# Substitutions in a minibinder against a fungal cytochrome domain

A phenylalanine set between two aspartates in a loop was the most distinctive residue of the site. The target was a cellobiose dehydrogenase-like cytochrome domain-containing protein from Xylariales, and the binder was a helical protein of 68 residues.

Target sequence: MKWTSSLAGLASLFTLGKPSFLNSASYKRAQMQLVAAQADSTPVEDAETGITFQSFTNEVDVTYRLALPADASAEKPYDVILQVISPITNGWVAWAWGGSMTYNPLTVVWANGNDAQYSSRQALGYYTPAMYEDATYTVLKGTGSNATHFKLTALCTGCASWPDFDGNVMTLDGASQVNFAYAYSTTPVDEPANQESTFSIHDSVGHWTHDLAAARSDKFSSWVAANKVNTTTYRRPVRIGRFEY

Starting binder: MKKEKLKEFLEEIEKEPDLSPEAFKQLRDIFDDMVERNGGKDEFSEYAVKLFLRHYKQLLKEQERKKQ

Computed backbone of the complex, before any changes:
């Protein structure tokens, strides 16, 4: 396919600017910025939490959402609020923070009864990844499962930064767009109640571009505070009738 | 750690296997990937060795679960 049709398309973009600025290099940069700036994620306000996320939903309706602190950048580690929502038909779903199955933190989520189990993992290959202790999660409001979906909403420390192969800490640039990867399987994990459960290899993988800069907010700390749960909200200890779960 | 020392460790596992042939192949593939990512350097970082050993332990754990 030749770009000659694109030159006609570039000419139609002339109506956005004045003829006197239409040098080839300046116009091409503006058009490239418009195309390159389009991430796959879009803003969504989550009614349950009040959080405005940058959200991506894949081809099997698994949703990956992020909110970041206002000052998030590649200069230092920062916490994130993440949300993963999946149809109940998936046995597990995963988020690869570095855009590859290996060498980065993995957030793995599956249903466990009326709860959603999460597991912090890292792998060097495509098999059951090992536990990854350098990412820690605080479960937030709305985490659980029902007849149609399971959902994790959590604050994560260490999801957005990890050592590279030489042991130097790398941090995702919160002022940019980044590539993430997802994986999922319809095969249930071997022991849903066990956070360290083994599970089969994924059925499918994919990638997307997430707009981290757009996910930054000066409301981050207030969102964390507003959505903290105590164990009684999440782990109802009394069973008088089933009400007040 | 020197690359050759970790390779010797892998060869010792091959001679006296505590992994199934399938699991050992996965561990070998991990080692080969680590060598490639290390860009021809003679040494692996402490972190890279920790990752390798972590996966070895995980493969042993997964193998024991499958015997059930």
């Amino acid at each position: 396919m030749k770009w000659t049709s694109s030159l006609a398309g570039l000419a139609s973009l002339f109506t956005l600017g004045k003829p006197s600025f239409l040098n080839s290099a300046s116009y091409k940069r503006a058009q490239m910025q418009l195309v390159a700036a389009q991430a796959d994620s879009t803003p969504v306000e989550d009614a349950e939490t009040g959080i405005t996320f940058q959200s991506f939903t894949n081809e099997v309706d698994v949703t990956y959402r992020l909110a970041l602190p206002a000052d998030a950048s590649a200069e230092k580690p920062y916490d994130v609020i993440l949300q993963v929502i999946s149809p109940i038909t998936n046995g597990w779903v995963a988020w690869a923070w570095g855009g590859s199955m290996t060498y980065n933190p993995l957030t793995v989520v599956w249903a466990n009864g009326n709860d959603a189990q999460y597991s912090s993992r890292q792998a060097l290959g495509y098999y059951t990844p090992a536990m990854y202790e350098d990412a820690t999660y605080t479960v937030l409001k709305g985490t659980g499962s029902n007849a149609t979906h399971f959902k994790l909403t959590a604050l994560c420390t260490g999801c957005a930064s990890w050592p590279d192969f030489d042991g130097n800490v790398m941090t995702l640039d919160g002022a940019s767009q980044v590539n993430f990867a997802y994986a999922y399987s319809t095969t249930p994990v071997d022991e849903p109640a066990n956070q360290e459960s083994t599970f089969s290899i994924h059925d499918s993988v994919g990638h997307w571009t997430h707009d981290l800069a757009a996910a930054r907010s000066d409301k981050f700390s207030s969102w964390v505070a507003a959505n903290k749960v105590n164990t009684t909200t999440y782990r109802r200890p009394v069973r008088i009738g089933r009400f007040e779960y | 750690m020197k690359k050759e020392k970790l390779k010797e460790f892998l060869e010792e596992i091959e001679k006296e296997p505590d992994l199934s042939p399938e699991a050992f192949k996965q561990l070998r593939d991990i080692f080969d990937d680590m060598v490639e990512r290390n860009g021809g350097k003679d040494e692996f970082s402490e972190y890279a060795v920790k990752l390798f050993l972590r996966h070895y332990k995980q493969l042993l754990k997964e193998q024991e679960r499958k015997k059930q």

All structures and outcomes here were computed rather than measured, so every statement about binding is a prediction from a modelled interface. Each design was built on the incumbent, the best design up to that point, and compared with it.

## Design 1: Positions 48 and 65

In the binder's third helix, alanine 48 was changed to asparagine and arginine 65 to tyrosine. Ala48 had touched target Phe165, while Arg65 had lain against target Thr198 and formed a salt bridge with Asp190. The pair was predicted to be neutral and was not kept.

The binder shifted, and Asn48 hydrogen-bonded to the Phe165 backbone while binder Ser45 lost its own bond there. Tyr65 still touched Asp190, but without the charge pairing. Gains and losses may have cancelled.

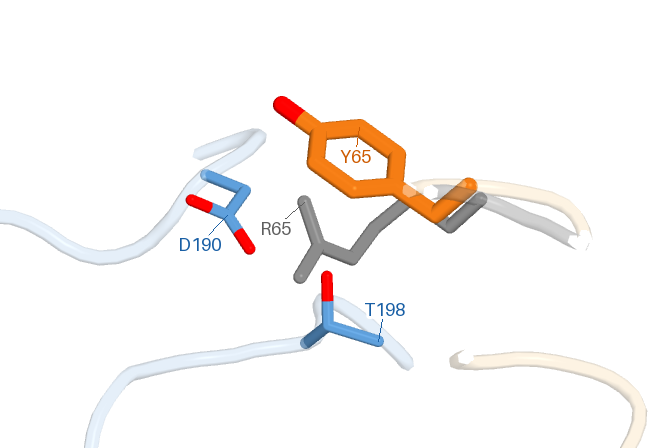
Arginine 65 to tyrosine near target Asp190 and Thr198, with the old side chain gray, the new one orange and target residues blue. Each close-up shows one of several predicted models, with close polar atoms joined by dashes; the discussion ignores those that don't recur across predictions.

## Design 2: Position 48

Binder alanine 48, next to target Phe165, was changed to valine. The design came out about level in the prediction, and the starting binder stayed. Valine kept the contact, but the pose moved and binder Asn38, Gln58 and Leu59 lost packing, perhaps offsetting the added nonpolar surface.

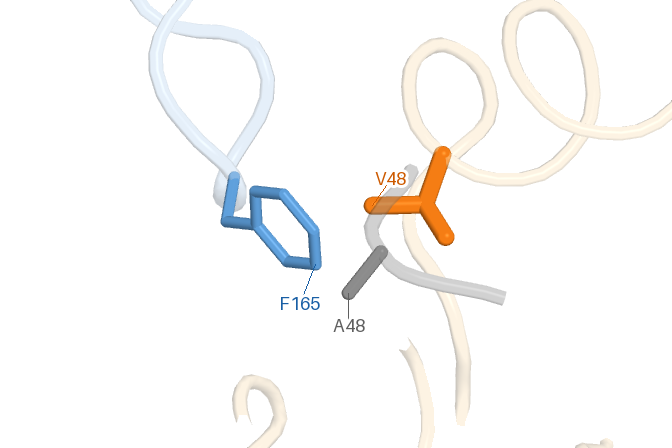
Alanine 48 to valine beside target Phe165.

## Design 3: Positions 37 and 47

Arginine 37 in the second helix was changed to glutamine, and tyrosine 47 in the third to leucine. Arg37 had hydrogen-bonded to target Tyr103 and rested against it and Phe165. Tyr47 had bonded to target Gln122 and covered Pro163 and Gly167.

The design came out far behind in the prediction and was dropped. It could not be placed reliably on the target. Shortening both side chains may have removed too much support around the Phe165 loop, though neither substitution could be blamed individually.

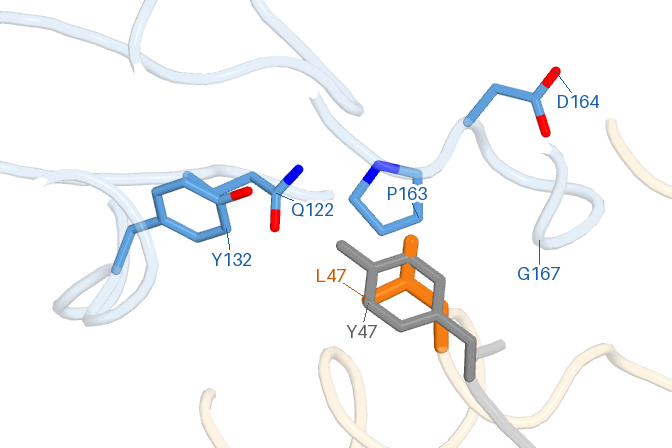
Tyrosine 47 to leucine, with target Gln122, Tyr132, Pro163, Asp164 and Gly167.

## Design 4: Position 44

Phenylalanine 44, in the binder loop between the second and third helices, was changed to leucine. Its ring had touched target Phe165. The substitution was predicted to be neutral and was set aside. In the shifted pose, leucine made no lasting target contact, suggesting that this meeting of rings contributed little.

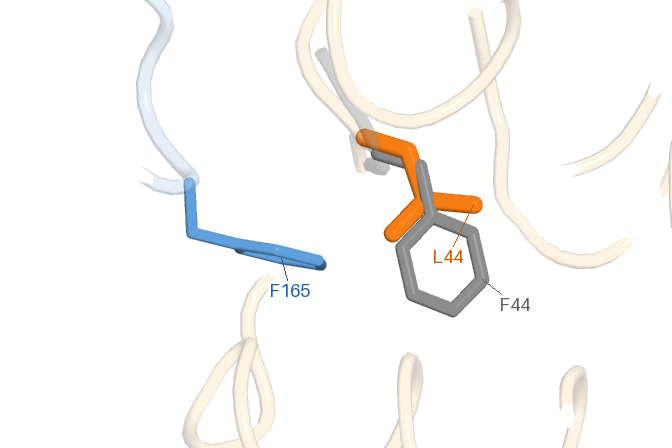
Phenylalanine 44 to leucine near target Phe165.

## Design 5: Position 48

Binder alanine 48, which faced target Phe165, was changed to phenylalanine. This was expected neither to help nor to hurt, and alanine remained. The new ring met Phe165 as the binder moved and its Phe44 lost contact, so one aromatic partner apparently just replaced another.

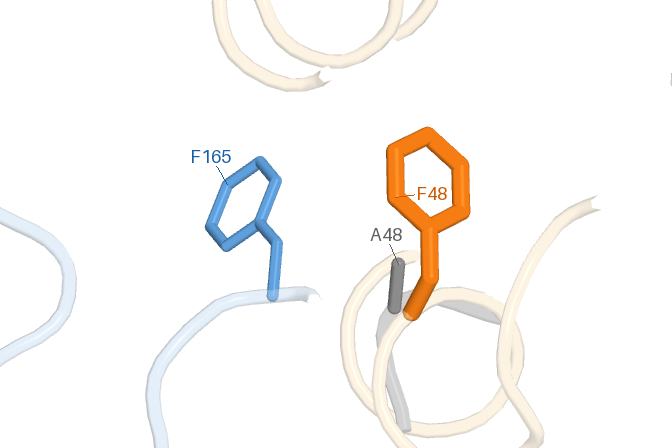
Alanine 48 to phenylalanine beside target Phe165.

## Design 6: Position 34

Methionine 34, which reached target Phe165 from the second helix, was changed to threonine. The prediction was essentially unchanged, as was the incumbent. Threonine still touched Phe165 in an altered pose. Binder Lys50 gained salt bridges to target Glu133 and Asp134, possibly compensating for packing lost by binder Asn38, Phe44 and Gln58.

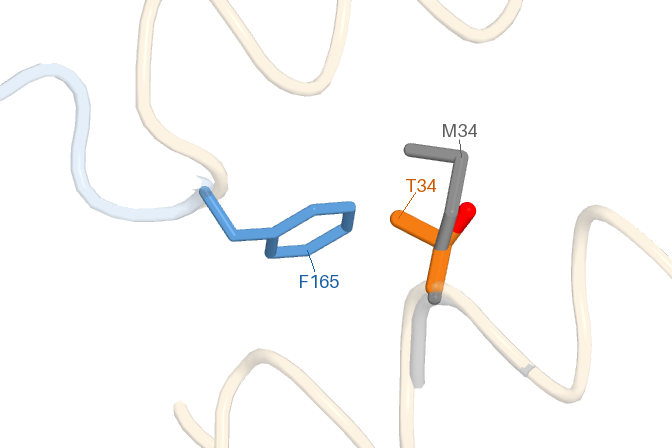
Methionine 34 to threonine near target Phe165, with the old binder laid onto the new pose.

## Design 7: Position 55

Histidine 55 in the third helix was changed to glutamine. It had lain against target Leu124 and Tyr127, hydrogen-bonding to the former's backbone and to the latter. The design came out ahead in the prediction and became the incumbent.

Gln55 bonded instead to the backbone of target Thr128. The binder resettled, its Asp29 gaining a hydrogen bond to Tyr127 while its Gln58 and Leu59 lost packing and Arg65 lost its salt bridge. A flexible amide probably suited this loop's exposed backbone better than a rigid ring did.

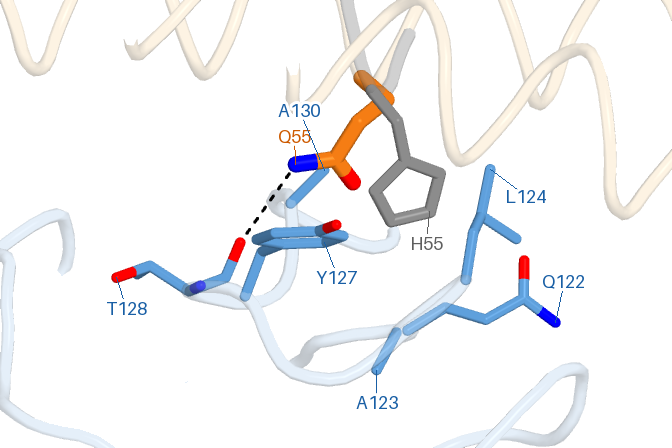
Histidine 55 to glutamine, with target Gln122, Ala123, Leu124, Tyr127, Thr128 and Ala130.

## Design 8: Position 37

Binder arginine 37, resting against target Tyr103 and Phe165, was changed to tryptophan. The substitution was predicted to be deleterious and was discarded.

Tryptophan touched target Thr102, Leu124 and Phe165 but left Tyr103. Binder Tyr47 regained its bond to target Gln122, whereas binder Asp29 and Asp33 lost theirs to Tyr127 and Tyr103, respectively. The bulky, uncharged ring may have disrupted the polar network along the second helix.

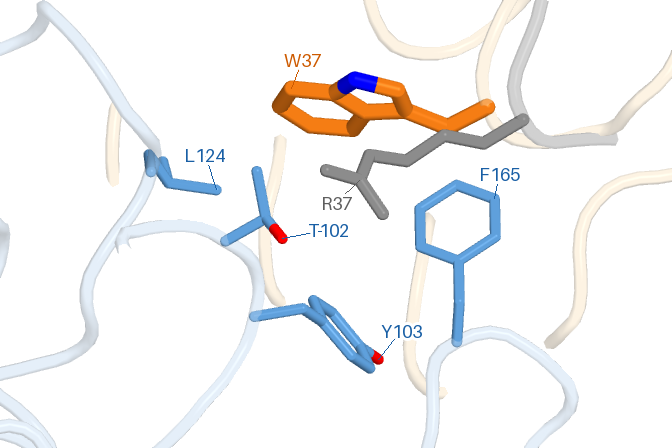
Arginine 37 to tryptophan among target Thr102, Tyr103, Leu124 and Phe165.

## Design 9: Position 24

Phenylalanine 24, a second-helix residue with no persistent target contact, was changed to tyrosine. The design came out level with the incumbent in the prediction and was not adopted. Tyrosine also stayed clear of the target, so its hydroxyl presumably had nothing to add.

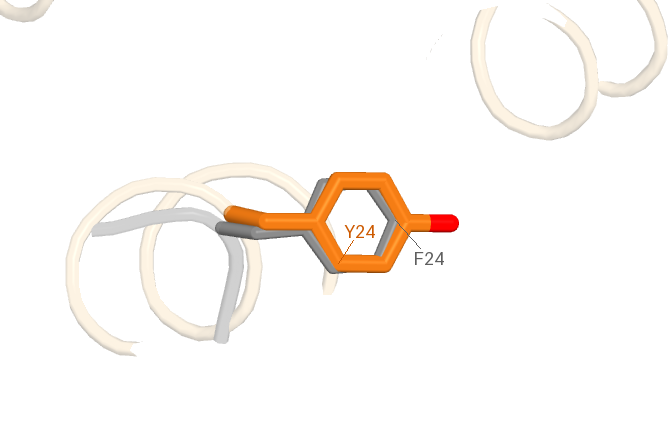
Phenylalanine 24 to tyrosine, with no target residue near enough to draw.

## Design 10: Position 47

Binder tyrosine 47, now lying over target Pro163, Asp164 and Gly167, was changed to tryptophan. This was expected to help, and it joined Gln55 in the incumbent.

Tryptophan kept Pro163 and Gly167, reached target Tyr132 and Asp134, and hydrogen-bonded to the Pro163 backbone, although binder Arg54 left target Ala130. Proline and glycine offer good surfaces for a flat ring, and the indole likely covered more of the site while donating to a backbone carbonyl.

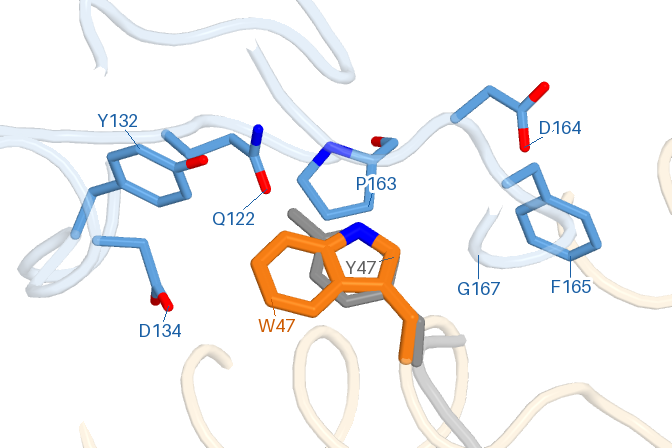
Tyrosine 47 to tryptophan, with target Gln122, Tyr132, Asp134, Pro163, Asp164, Phe165 and Gly167.

## Design 11: Position 58

Glutamine 58 in the third helix, in contact with target Pro129 and Ala130, was changed to glutamate. It was predicted to be strongly deleterious, so glutamine stayed.

Glutamate kept both contacts and added target Thr128, and binder Lys3 paired with target Asp166. However, binder Trp47 lost its backbone bond and its Gly167 contact, and binder Lys61 lost its salt bridge to target Glu196. The side chain's shape hardly changed, so the likely cause was a negative charge pressed against an uncharged loop in acidic surroundings.

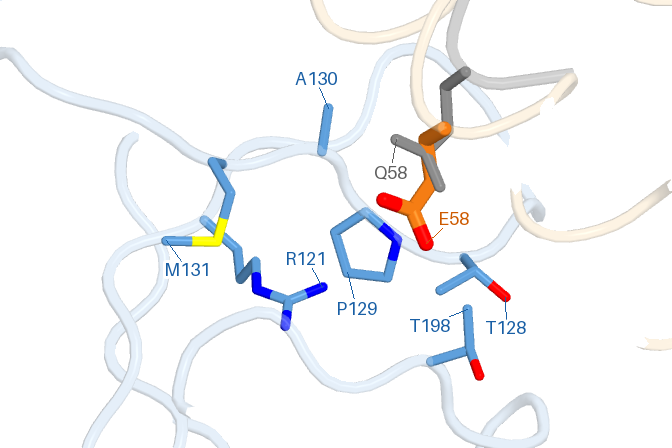
Glutamine 58 to glutamate, with target Arg121, Thr128, Pro129, Ala130, Met131 and Thr198.

## Design 12: Positions 26 and 48

Glutamine 26 in the second helix was changed to glutamate, and alanine 48 to glutamine. They had touched target Tyr127 and Phe165, respectively. The pair came out ahead in the prediction, and both were carried forward.

Glu26 stayed against Tyr127 and hydrogen-bonded to the side chain and backbone of target Thr128, plausibly giving its charge suitable partners. Gln48 touched Phe165 and took over the backbone bond from binder Ser45. Binder Trp47 left target Tyr132 and bonded to the Asp164 backbone. Either substitution, or both, could have supplied the gain.

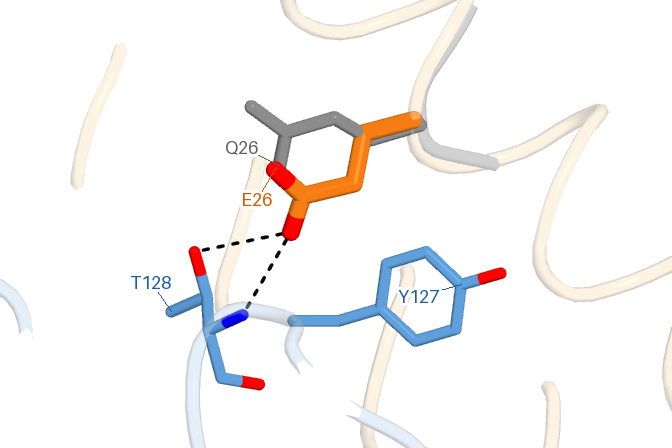
Glutamine 26 to glutamate beside target Tyr127 and Thr128, with the old binder laid onto the new pose.

## Design 13: Position 57

Lysine 57 in the third helix, which had no consistent target contact, was changed to valine. The substitution was expected to hurt badly and was rejected. Valine made no stable contact either, so contacts did not explain the result. Its poor helix propensity, or the loss of positive charge near an acidic surface, might have mattered.

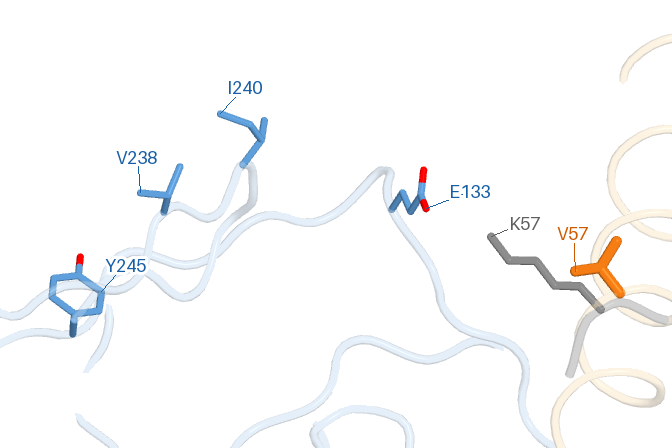
Lysine 57 to valine, with target Glu133, Val238, Ile240 and Tyr245.

## Design 14: Position 50

Lysine 50 in the third helix, which only grazed target Asp134, was changed to arginine. The design fell far behind in the prediction, and the incumbent stood. No dependable bound arrangement emerged, leaving the cause unclear. Since the charge was preserved, the larger guanidinium group may have fitted poorly.

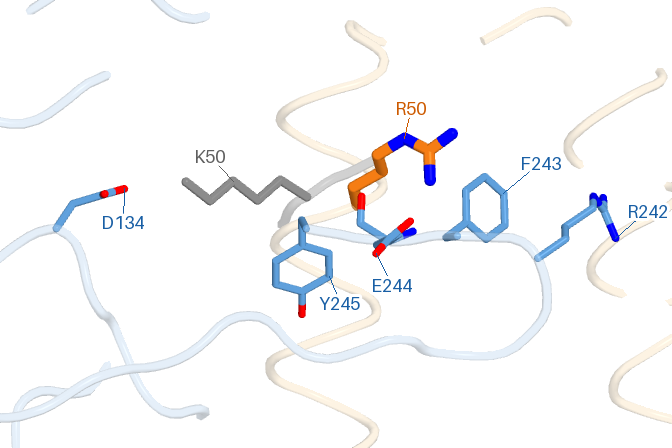
Lysine 50 to arginine, laid onto the earlier design's pose, with target Asp134, Arg242, Phe243, Glu244 and Tyr245.

## Design 15: Position 30

Isoleucine 30 in the second helix, nestled against target Leu124 and Tyr127, was changed to valine. This was predicted to be neutral, and isoleucine was retained. The shorter side chain touched only Tyr127, suggesting that its reach to Leu124 was dispensable.

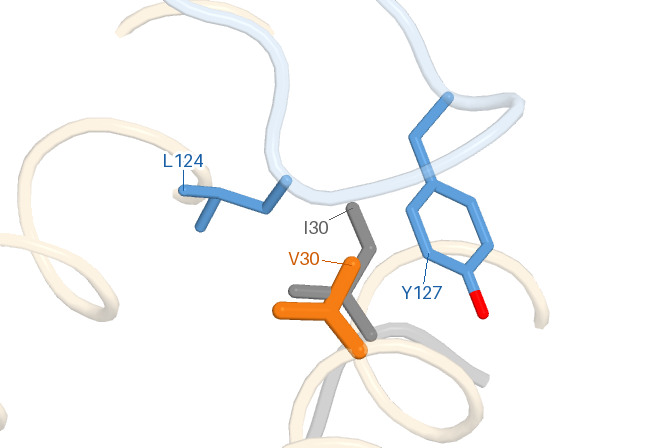
Isoleucine 30 to valine beside target Leu124 and Tyr127.

## What the predictions favored

Design 12 was the best overall, with a confidently modelled interface and a prediction far ahead of the start. It carried glutamine 26 to glutamate, tyrosine 47 to tryptophan, alanine 48 to glutamine and histidine 55 to glutamine.

Final binder: MKKEKLKEFLEEIEKEPDLSPEAFKELRDIFDDMVERNGGKDEFSEWQVKLFLRQYKQLLKEQERKKQ

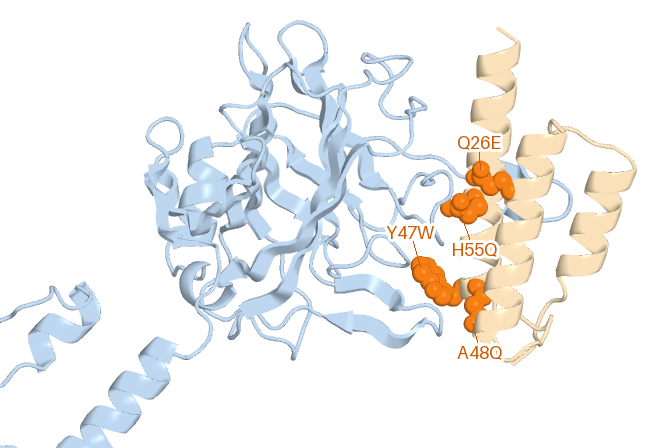
The final complex, with the target pale blue, the binder pale orange and side chains that differ from the start as orange spheres.

Around target Phe165, the predictions favored a broad aromatic donor at binder position 47, covering Pro163 and Gly167, and arginine over tryptophan at 37. Binder Met34, Asn38, Gln48 and Leu51 completed the packing, although added nonpolar bulk at 48 brought no gain.

Along the target loop from Leu124 to Ala130, they favored an amide at binder position 55 to bond with the backbone, an uncharged residue at 58, and isoleucine or valine at 30. Binder Glu26, favored only as tested together with Gln48, bonded to Thr128, as did Glu62.

The target's acidic residues were met by positive charges on the third helix: Arg54 with Glu133 and Asp134, Lys61 with Glu196, and Arg65 with Glu191. The predictions argued most strongly against glutamate at binder position 58, valine at 57, arginine at 50, and shortening 37 and 47 together.